Fitting a small helical binder to BLOC-1-related complex subunit 7

A helix that mixes oily and polar side chains poses an awkward chemical problem. Its leucines and isoleucines benefit from being covered, but covering the glutamines and serines between them strips away water whose hydrogen bonds need replacing. The target here, BLOC-1-related complex subunit 7, offers just such a surface.

Target sequence: MKWIFNMNKWEIILLYIRRLLGQAARNMVLQEDAILHSEDSLRKMAIITTHLQYQQEAIQKNVEQSSNLQDQLNHLLK

The starting design is a 75-residue minibinder that lays two helices against it.

Starting sequence: ESAVEEALEADKSAVEANQEHLKKLRKQAKDLYNKTDDEETKKKLKDILKQVKQLQKSTSENEDSVDEDLEEVSD

The predicted pose of the binder on its target:
Amino acid sequence: MKWIFNMNKWEIILLYIRRLLGQAARNMVLQEDAILHSEDSLRKMAIITTHLQYQQEAIQKNVEQSSNLQDQLNHLLK
Amino acid sequence: ESAVEEALEADKSAVEANQEHLKKLRKQAKDLYNKTDDEETKKKLKDILKQVKQLQKSTSENEDSVDEDLEEVSD
Repeated sequence: MKWIFNMNKWEIILLYIRRLLGQAARNMVLQEDAILHSEDSLRKMAIITTHLQYQQEAIQKNVEQSSNLQDQLNHLLK
Repeated sequence: ESAVEEALEADKSAVEANQEHLKKLRKQAKDLYNKTDDEETKKKLKDILKQVKQLQKSTSENEDSVDEDLEEVSD
């Protein structure tokens, strides 16, 4: 697979990996921030963290479906 | 910059990349639809185009959600 002809697919794979690494780092930092903040700040951060996880799962699902449709189209090009 | 903000920026980049991918996918499917005479292939391509349109809408909803979260974190 050449860089020139598959740049969009490579960008999606790169962003997928980057998202997974960011998720792990975010979980660690948010845990530390929760320890350092007031009780109200802890509740606010927990809500934001939960929403971020739902959002990331929704984005990942859409990216996977886009890749599936690309595979279907490629099969038709045979 | 906070880790939360970095994660949201990564999510926005992923959404933007998927929007661009879907745009290219739609063009590829349309081009093939116009070139092929096979009815079975045209039917499958029409179904692919329908699903791409639904994903474009769903991805736009992802973008709106990410933008809302970025606004809330920017306090």

All structures and outcomes here are inferred from computer predictions, not measured. Each trial edits the best design so far, called the parent, and its edits carry forward only if they improve on it. Edits always name binder residues.

Trial 1 is A17Y+E20H, at two first-helix positions with no consistent target contact. Is the pair predicted to raise affinity, lower it or leave it alone?

Result: Predicted affinity is about the same. Y17 reaches target W10 and I13 while H20 stays uninvolved, so added contact need not bring a gain.

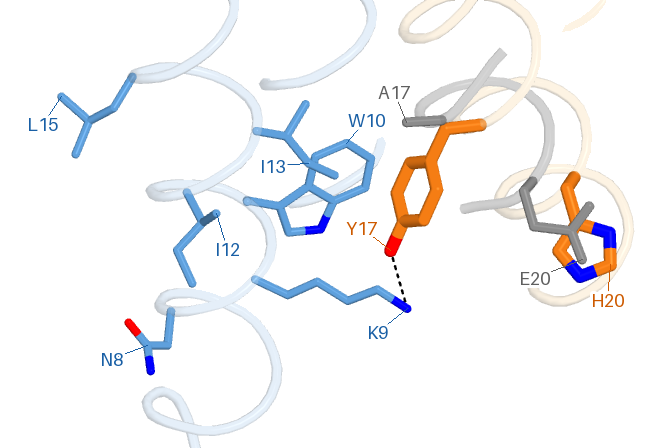
A17Y+E20H near target W10 and I13, with old side chains gray, new ones orange and target residues blue. Here and below, any dashes link polar atoms that lie close in one sampled model; some don't hold up in repeat predictions, and the text doesn't count them.

Trial 2 is D11P+I48L. On the binder's first helix, D11 rests against target Q56 and I59; on its second, I48 meets target Q72. Is this variant predicted to bind more strongly?

Result: No, it appears weaker, and the model cannot place it reliably. Proline may disrupt the helix's backbone hydrogen bonds, though its effect is not isolated.

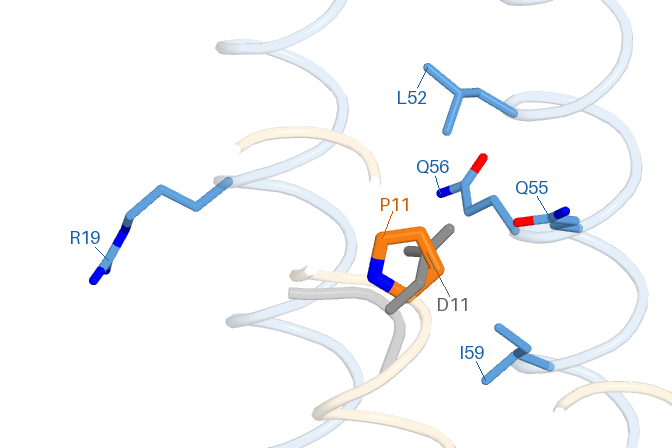
D11P beside target L52, Q55, Q56 and I59.

Trial 3 is A7D+A17L, both in the first helix. Binder A7 grazes target Q56, and A17 has no regular partner. Would skipping this pair mean missing a better binder?

Result: No, predicted binding is comparable. D7 still only grazes Q56 and L17 finds no partner, although binder V4 now meets target L52.

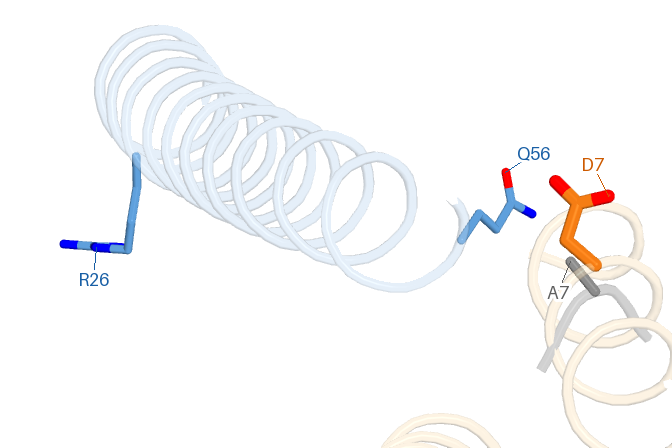
A7D with target R26 and Q56.

Trial 4 is A17Y+Q51I. Binder A17 is unengaged, while Q51, on the second helix, lies against target L69. How would these edits change the interaction?

Result: They are predicted to weaken it, leaving no dependable pose. Since A17Y is tolerated in trial 1, suspicion falls on Q51I, whose branched side chain may fit poorly beside L69.

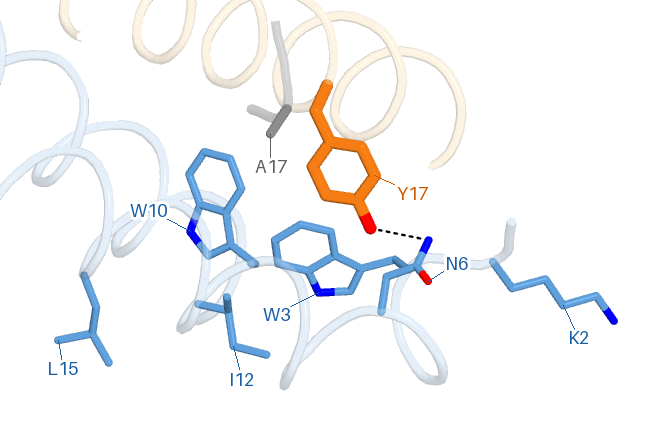
A17Y with target W3, N6 and W10.

Trial 5 is E1Q+S58Q. Binder E1 sits at the chain's tip without a lasting contact, and second-helix S58 hydrogen-bonds to target N62. Is this variant worse at binding than the parent?

Result: No, it is predicted to be better, and becomes the parent. Q1 makes a backbone hydrogen bond with target Q31 and touches target M45, while Q58 only brushes target N62 and Q65. Anchoring the tip may outweigh the lost serine bond, but neither edit is tested alone here.

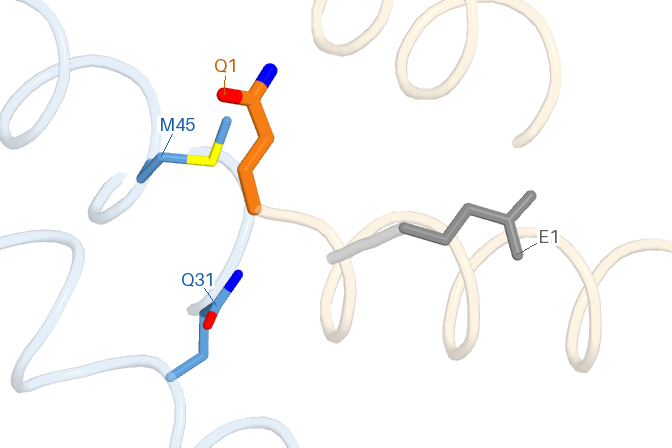
E1Q near target Q31 and M45, with the old binder overlaid on the new pose.

Trial 6 is A14V+Q28V, in the first helix. Binder A14 touches target I17; binder Q28 touches target W3 and L73 and hydrogen-bonds to Q70. Does expected affinity rise, fall or hold?

Result: It falls in the prediction. V14 adds target I59 and V28 keeps its packing partners, but valine cannot make the Q70 bond. Binder L25 also loses target L69 and L73, and binder S65 its backbone bond to target Q55. Any of these losses could contribute.

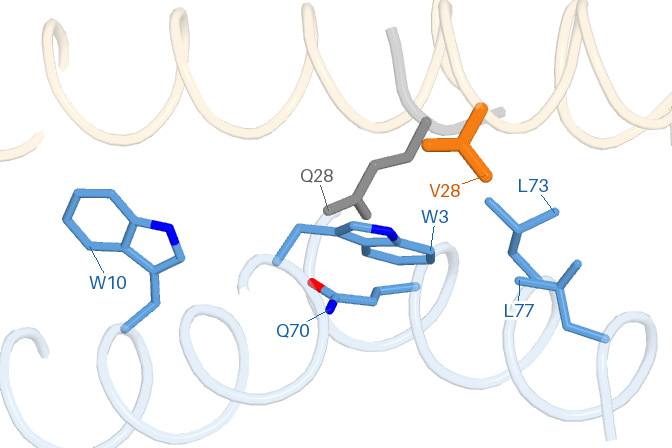
Q28V among target W3, Q70 and L73.

Trial 7 is D11V+N62Y. Binder D11 and N62 meet target I59 from different helices. Should we expect tighter binding?

Result: No, modelled binding is similar. V11 contacts target I17 instead, and Y62 spreads over target A58, I59 and N62. Further contacts appear elsewhere, so the contacts alone do not explain the tie.

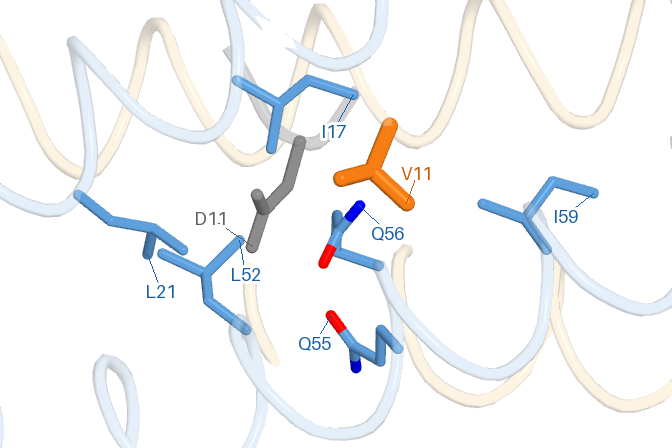
D11V with target I17, Q56 and I59.

Trial 8 is H21L+A29I, in the first helix. Binder H21 sits against target W10, S66 and Q70, hydrogen-bonding to Q70, while binder A29 skims target L73. Would discarding this variant cost us an improvement?

Result: No, predicted binding declines sharply, with no trustworthy pose. Leucine cannot replace histidine's hydrogen bond, and isoleucine may crowd a space suited to alanine.

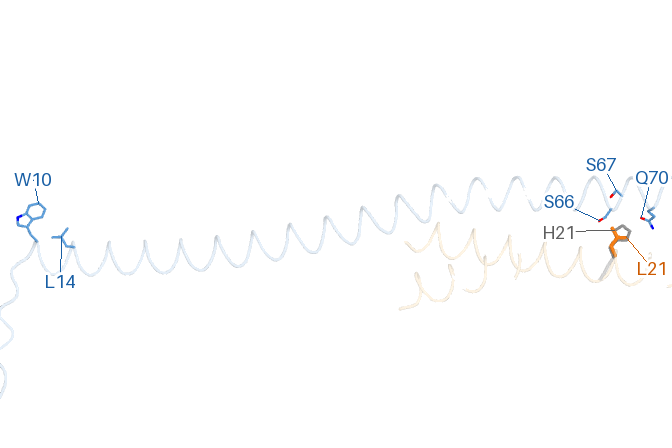
H21L beside target W10, S66 and Q70.

Trial 9 is L32V+L55A+V66Q. First-helix L32 covers target L76 and L77. On the second helix, L55 lies across target N62, Q65 and L69, and V66 just reaches target Q55. What happens to the interaction?

Result: It is predicted to be much weaker, and the binder's placement becomes uncertain. Shortening two leucines probably removes useful nonpolar packing, though the three edits cannot be separated.

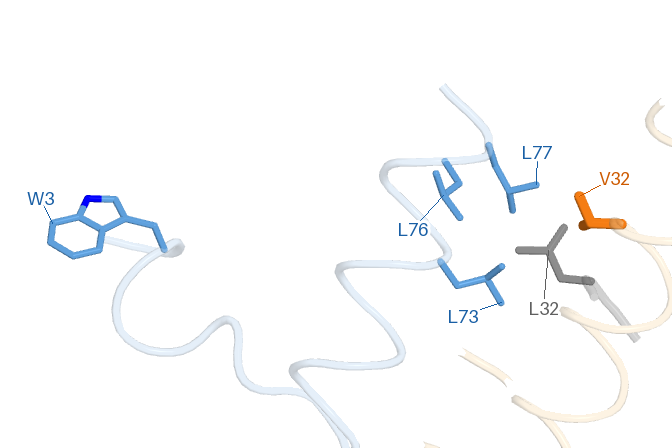
L32V near target L73, L76 and L77.

Trial 10 is Q1E+D11A+L22R. Binder Q1 holds target Q31 and M45, D11 touches target I59, and first-helix L22 grazes target S66. Does this variant bind less well than the parent?

Result: Yes, far less well by prediction, with no reliable pose. Arginine may bring a bulky charge into a confined spot, but undoing E1Q or trimming D11 could also matter.

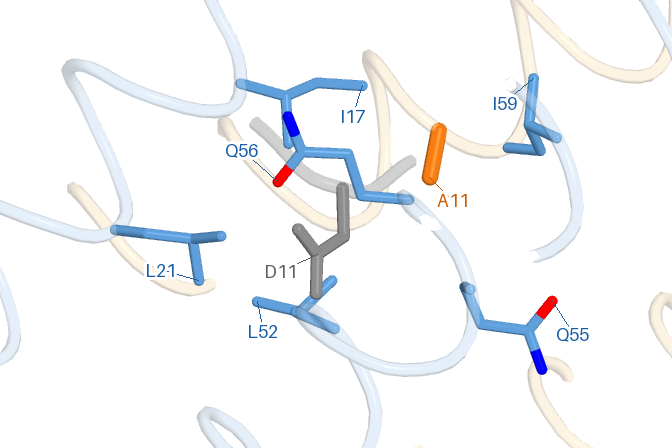
D11A with target Q55, Q56 and I59.

Trial 11 is N62F+V66F, a turn apart on the second helix. Binder N62 contacts target I59, and V66 lightly touches target Q55. Is the pair helpful, harmful or neutral?

Result: It harms predicted affinity. Both rings reach target I59, with F62 also on target A58 and N62, and F66 on target Q55. Hydrogen bonds rearrange: new ones form, but binder N18 loses target S66 and binder S65 loses its backbone bond to Q55. The bulk may be shifting the helices.

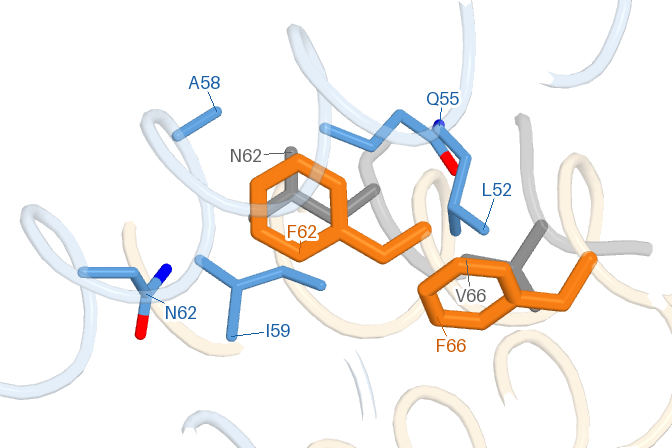
N62F+V66F against target Q55, A58, I59 and N62.

Trial 12 is L22R+Q28M. Binder L22 skims target S66, while Q28 bonds to target Q70 and touches target W3 and L73. Does the model predict a stronger complex?

Result: No, it predicts a far weaker one, without a convincing pose. Both variants with L22R fare badly, and both replacements of Q28 remove its hydrogen-bonding amide, so either edit could be responsible.

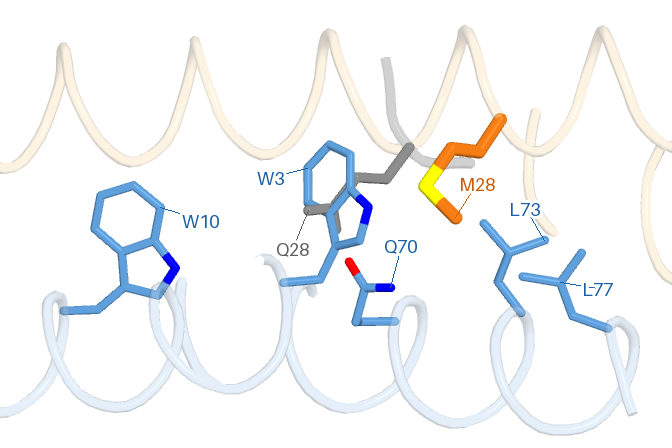
Q28M near target W3, Q70 and L73.

Trial 13 is L8T+L55T. First-helix L8 rests on target L52, and binder L55 spans target N62, Q65 and L69. Would leaving this pair out overlook a better binder?

Result: No, computed binding declines. T8 hardly reaches L52, and T55 keeps only Q65. As in trial 9, a shorter side chain at position 55 seems unable to cover what leucine does, though L8T may share the blame.

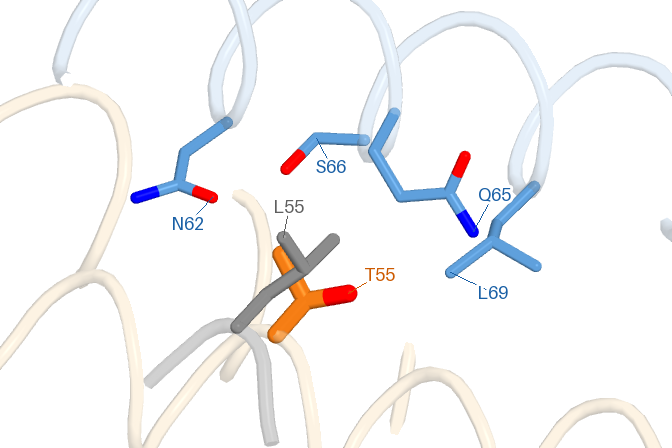
L55T facing target N62, Q65, S66 and L69.

Trial 14 is A7L+K35M, in the first helix. Binder A7 now touches target L52, and K35 has no stable partner. How would binding respond?

Result: Little change is predicted. L7 meets the same L52 and M35 stays unengaged, so the added nonpolar surface apparently finds nothing new to cover.

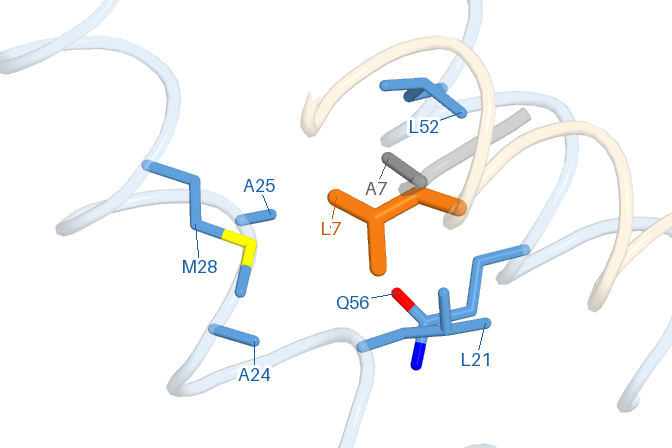
A7L with target A24, M28 and L52.

Trial 15 is A3P+N62Q. Binder A3, at the start of the first helix, grazes target Q31, and binder N62 lies against target I59. Is this a poorer binder than the parent?

Result: No, it is predicted to bind better and becomes the parent. P3 settles against Q31, and Q62 keeps I59 while hydrogen-bonding to the backbone of target A58. Proline is generally easier to accommodate in a helix's first turn than deeper in, and glutamine reaches farther than asparagine. Either could help.

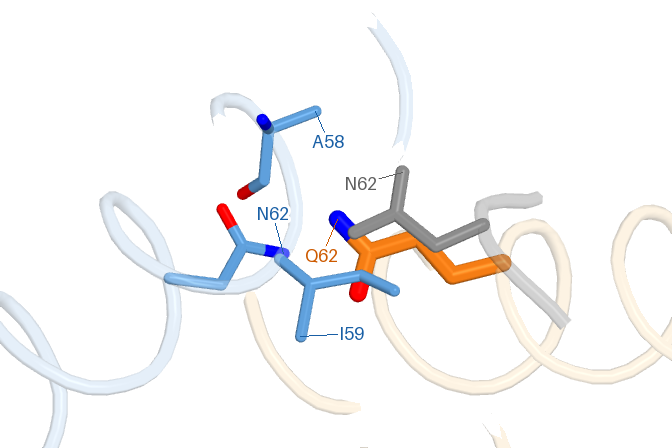
N62Q beside target A58, I59 and N62.

Trial 16 is H21V+L25Y. Binder H21 touches target W10 and S66 and bonds to Q70; a turn along, binder L25 covers target L69, Q70 and L73. Is affinity enhanced, reduced or unchanged?

Result: Predicted affinity is greatly reduced. V21 loses steady contact. Y25 bonds to Q70 and touches S66 and L73 but gives up L69, while binder Q28 loses both Q70 and L73. The tyrosine's bond seems a poor substitute for the original arrangement.

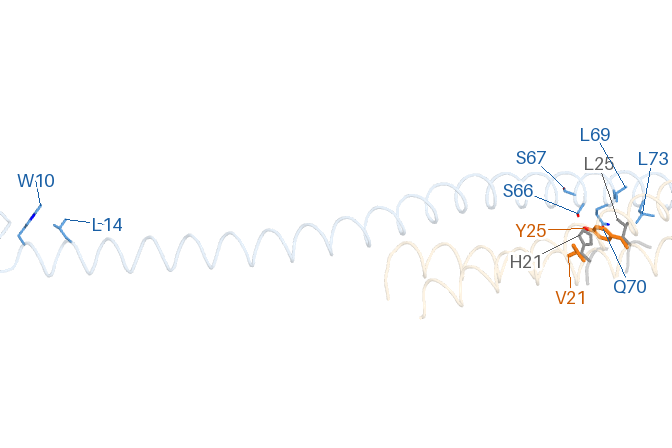
H21V+L25Y among target W10, S66, L69, Q70 and L73.

Trial 17 is D11H+A14K+D75N. Binder D11 touches target L21 and I59, A14 meets target I17, and terminal D75 has no regular contact. Is stronger binding predicted?

Result: No, it appears comparable. H11 nestles among target L52, Q55, Q56 and I59, bonding to Q55. K14 moves to I59, N75 brushes target K44, and binder Q62 loses its bond to target A58. Gains and losses may cancel.

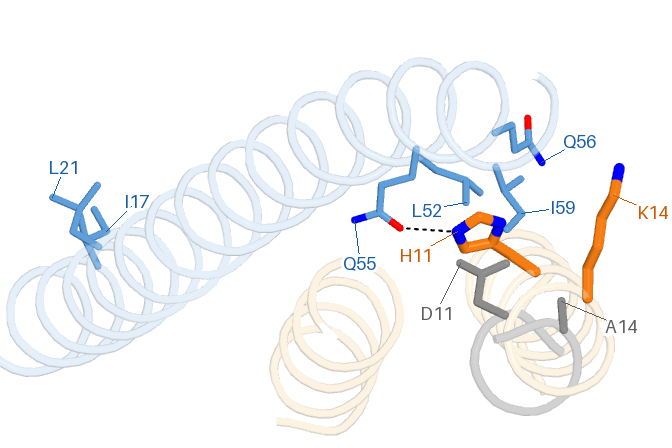
D11H+A14K with target I17, L52, Q55 and I59.

Trial 18 is L45V+V52T, in the second helix. Binder L45 leans on target L76, and V52 skims target L69. Would passing over it sacrifice a better binder?

Result: No, expected binding is about the same. V45 and T52 only graze those partners, suggesting that these positions have some slack.

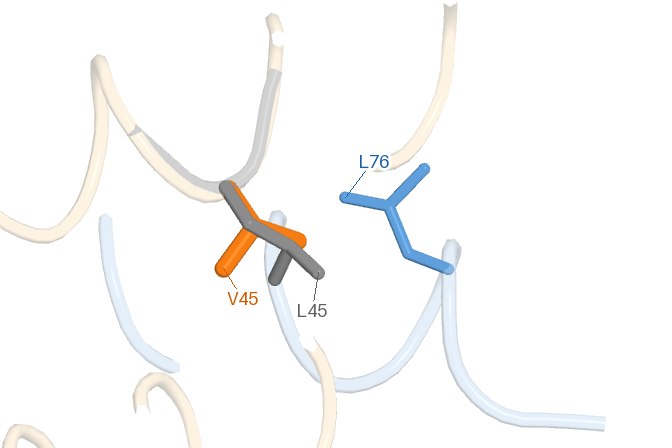
L45V near target L76, with the old binder superimposed on the new pose.

Trial 19 is D11H+L22I+Q62L. Binder D11 contacts target L21 and I59, and L22 contacts target S66. Binder Q62 touches target I59 and bonds to the backbone of A58. What would these edits do to the interaction?

Result: They are predicted to strengthen it, and all three are kept. H11 repeats its contacts from trial 17, including the bond to target Q55, while I22 only brushes S66. L62 gives up the backbone bond and covers target Q55, A58 and I59. Histidine and leucine may complement each other around this patch, though no edit earns the credit alone.

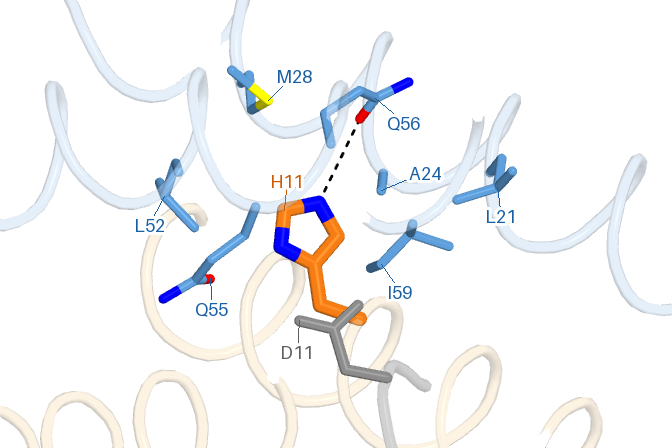
D11H amid target L52, Q55, Q56 and I59.

That variant is the best overall. It carries E1Q+A3P+D11H+L22I+S58Q+N62L, has a confidently modelled interface and is predicted to bind far better than the start.

Final sequence: QSPVEEALEAHKSAVEANQEHIKKLRKQAKDLYNKTDDEETKKKLKDILKQVKQLQKQTSELEDSVDEDLEEVSD

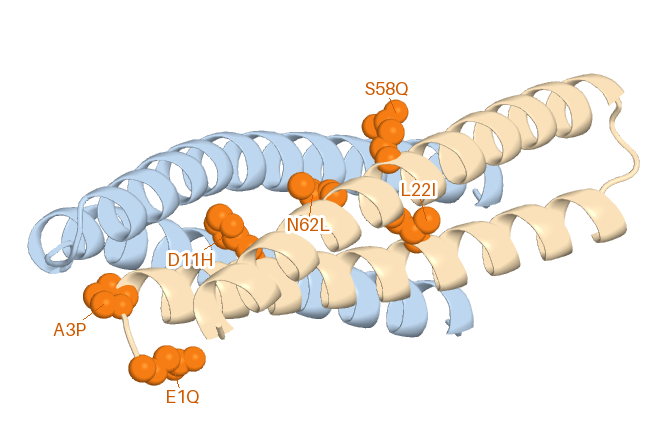
The final complex, with the target pale blue, the binder pale orange and side chains changed from the start as orange spheres.

For this target, the predictions favor nonpolar packing interspersed with well-placed hydrogen bonds. Binder leucines supply much of the packing: L8 on target L52, L25 on target L69 and L73, L32 on target L77, and L55 along target N62, Q65 and S66. The polar contacts come from binder H21 and Q28 at target Q70, N18 at target S66, and H11, S65 and D69 at target Q55. In combination, the predictions also favor glutamines at binder positions 1 and 58, proline at 3, and histidine at 11 alongside isoleucine at 22 and leucine at 62.

Because the edits come in groups, the warnings are inferences too. The predictions disfavor removing the binder's hydrogen-bonding partners for target Q70, shortening binder L55, and introducing proline at 11, arginine at 22, isoleucine at 51 or paired phenylalanines at 62 and 66. Larger side chains at binder positions 7 and 17 show no predicted benefit.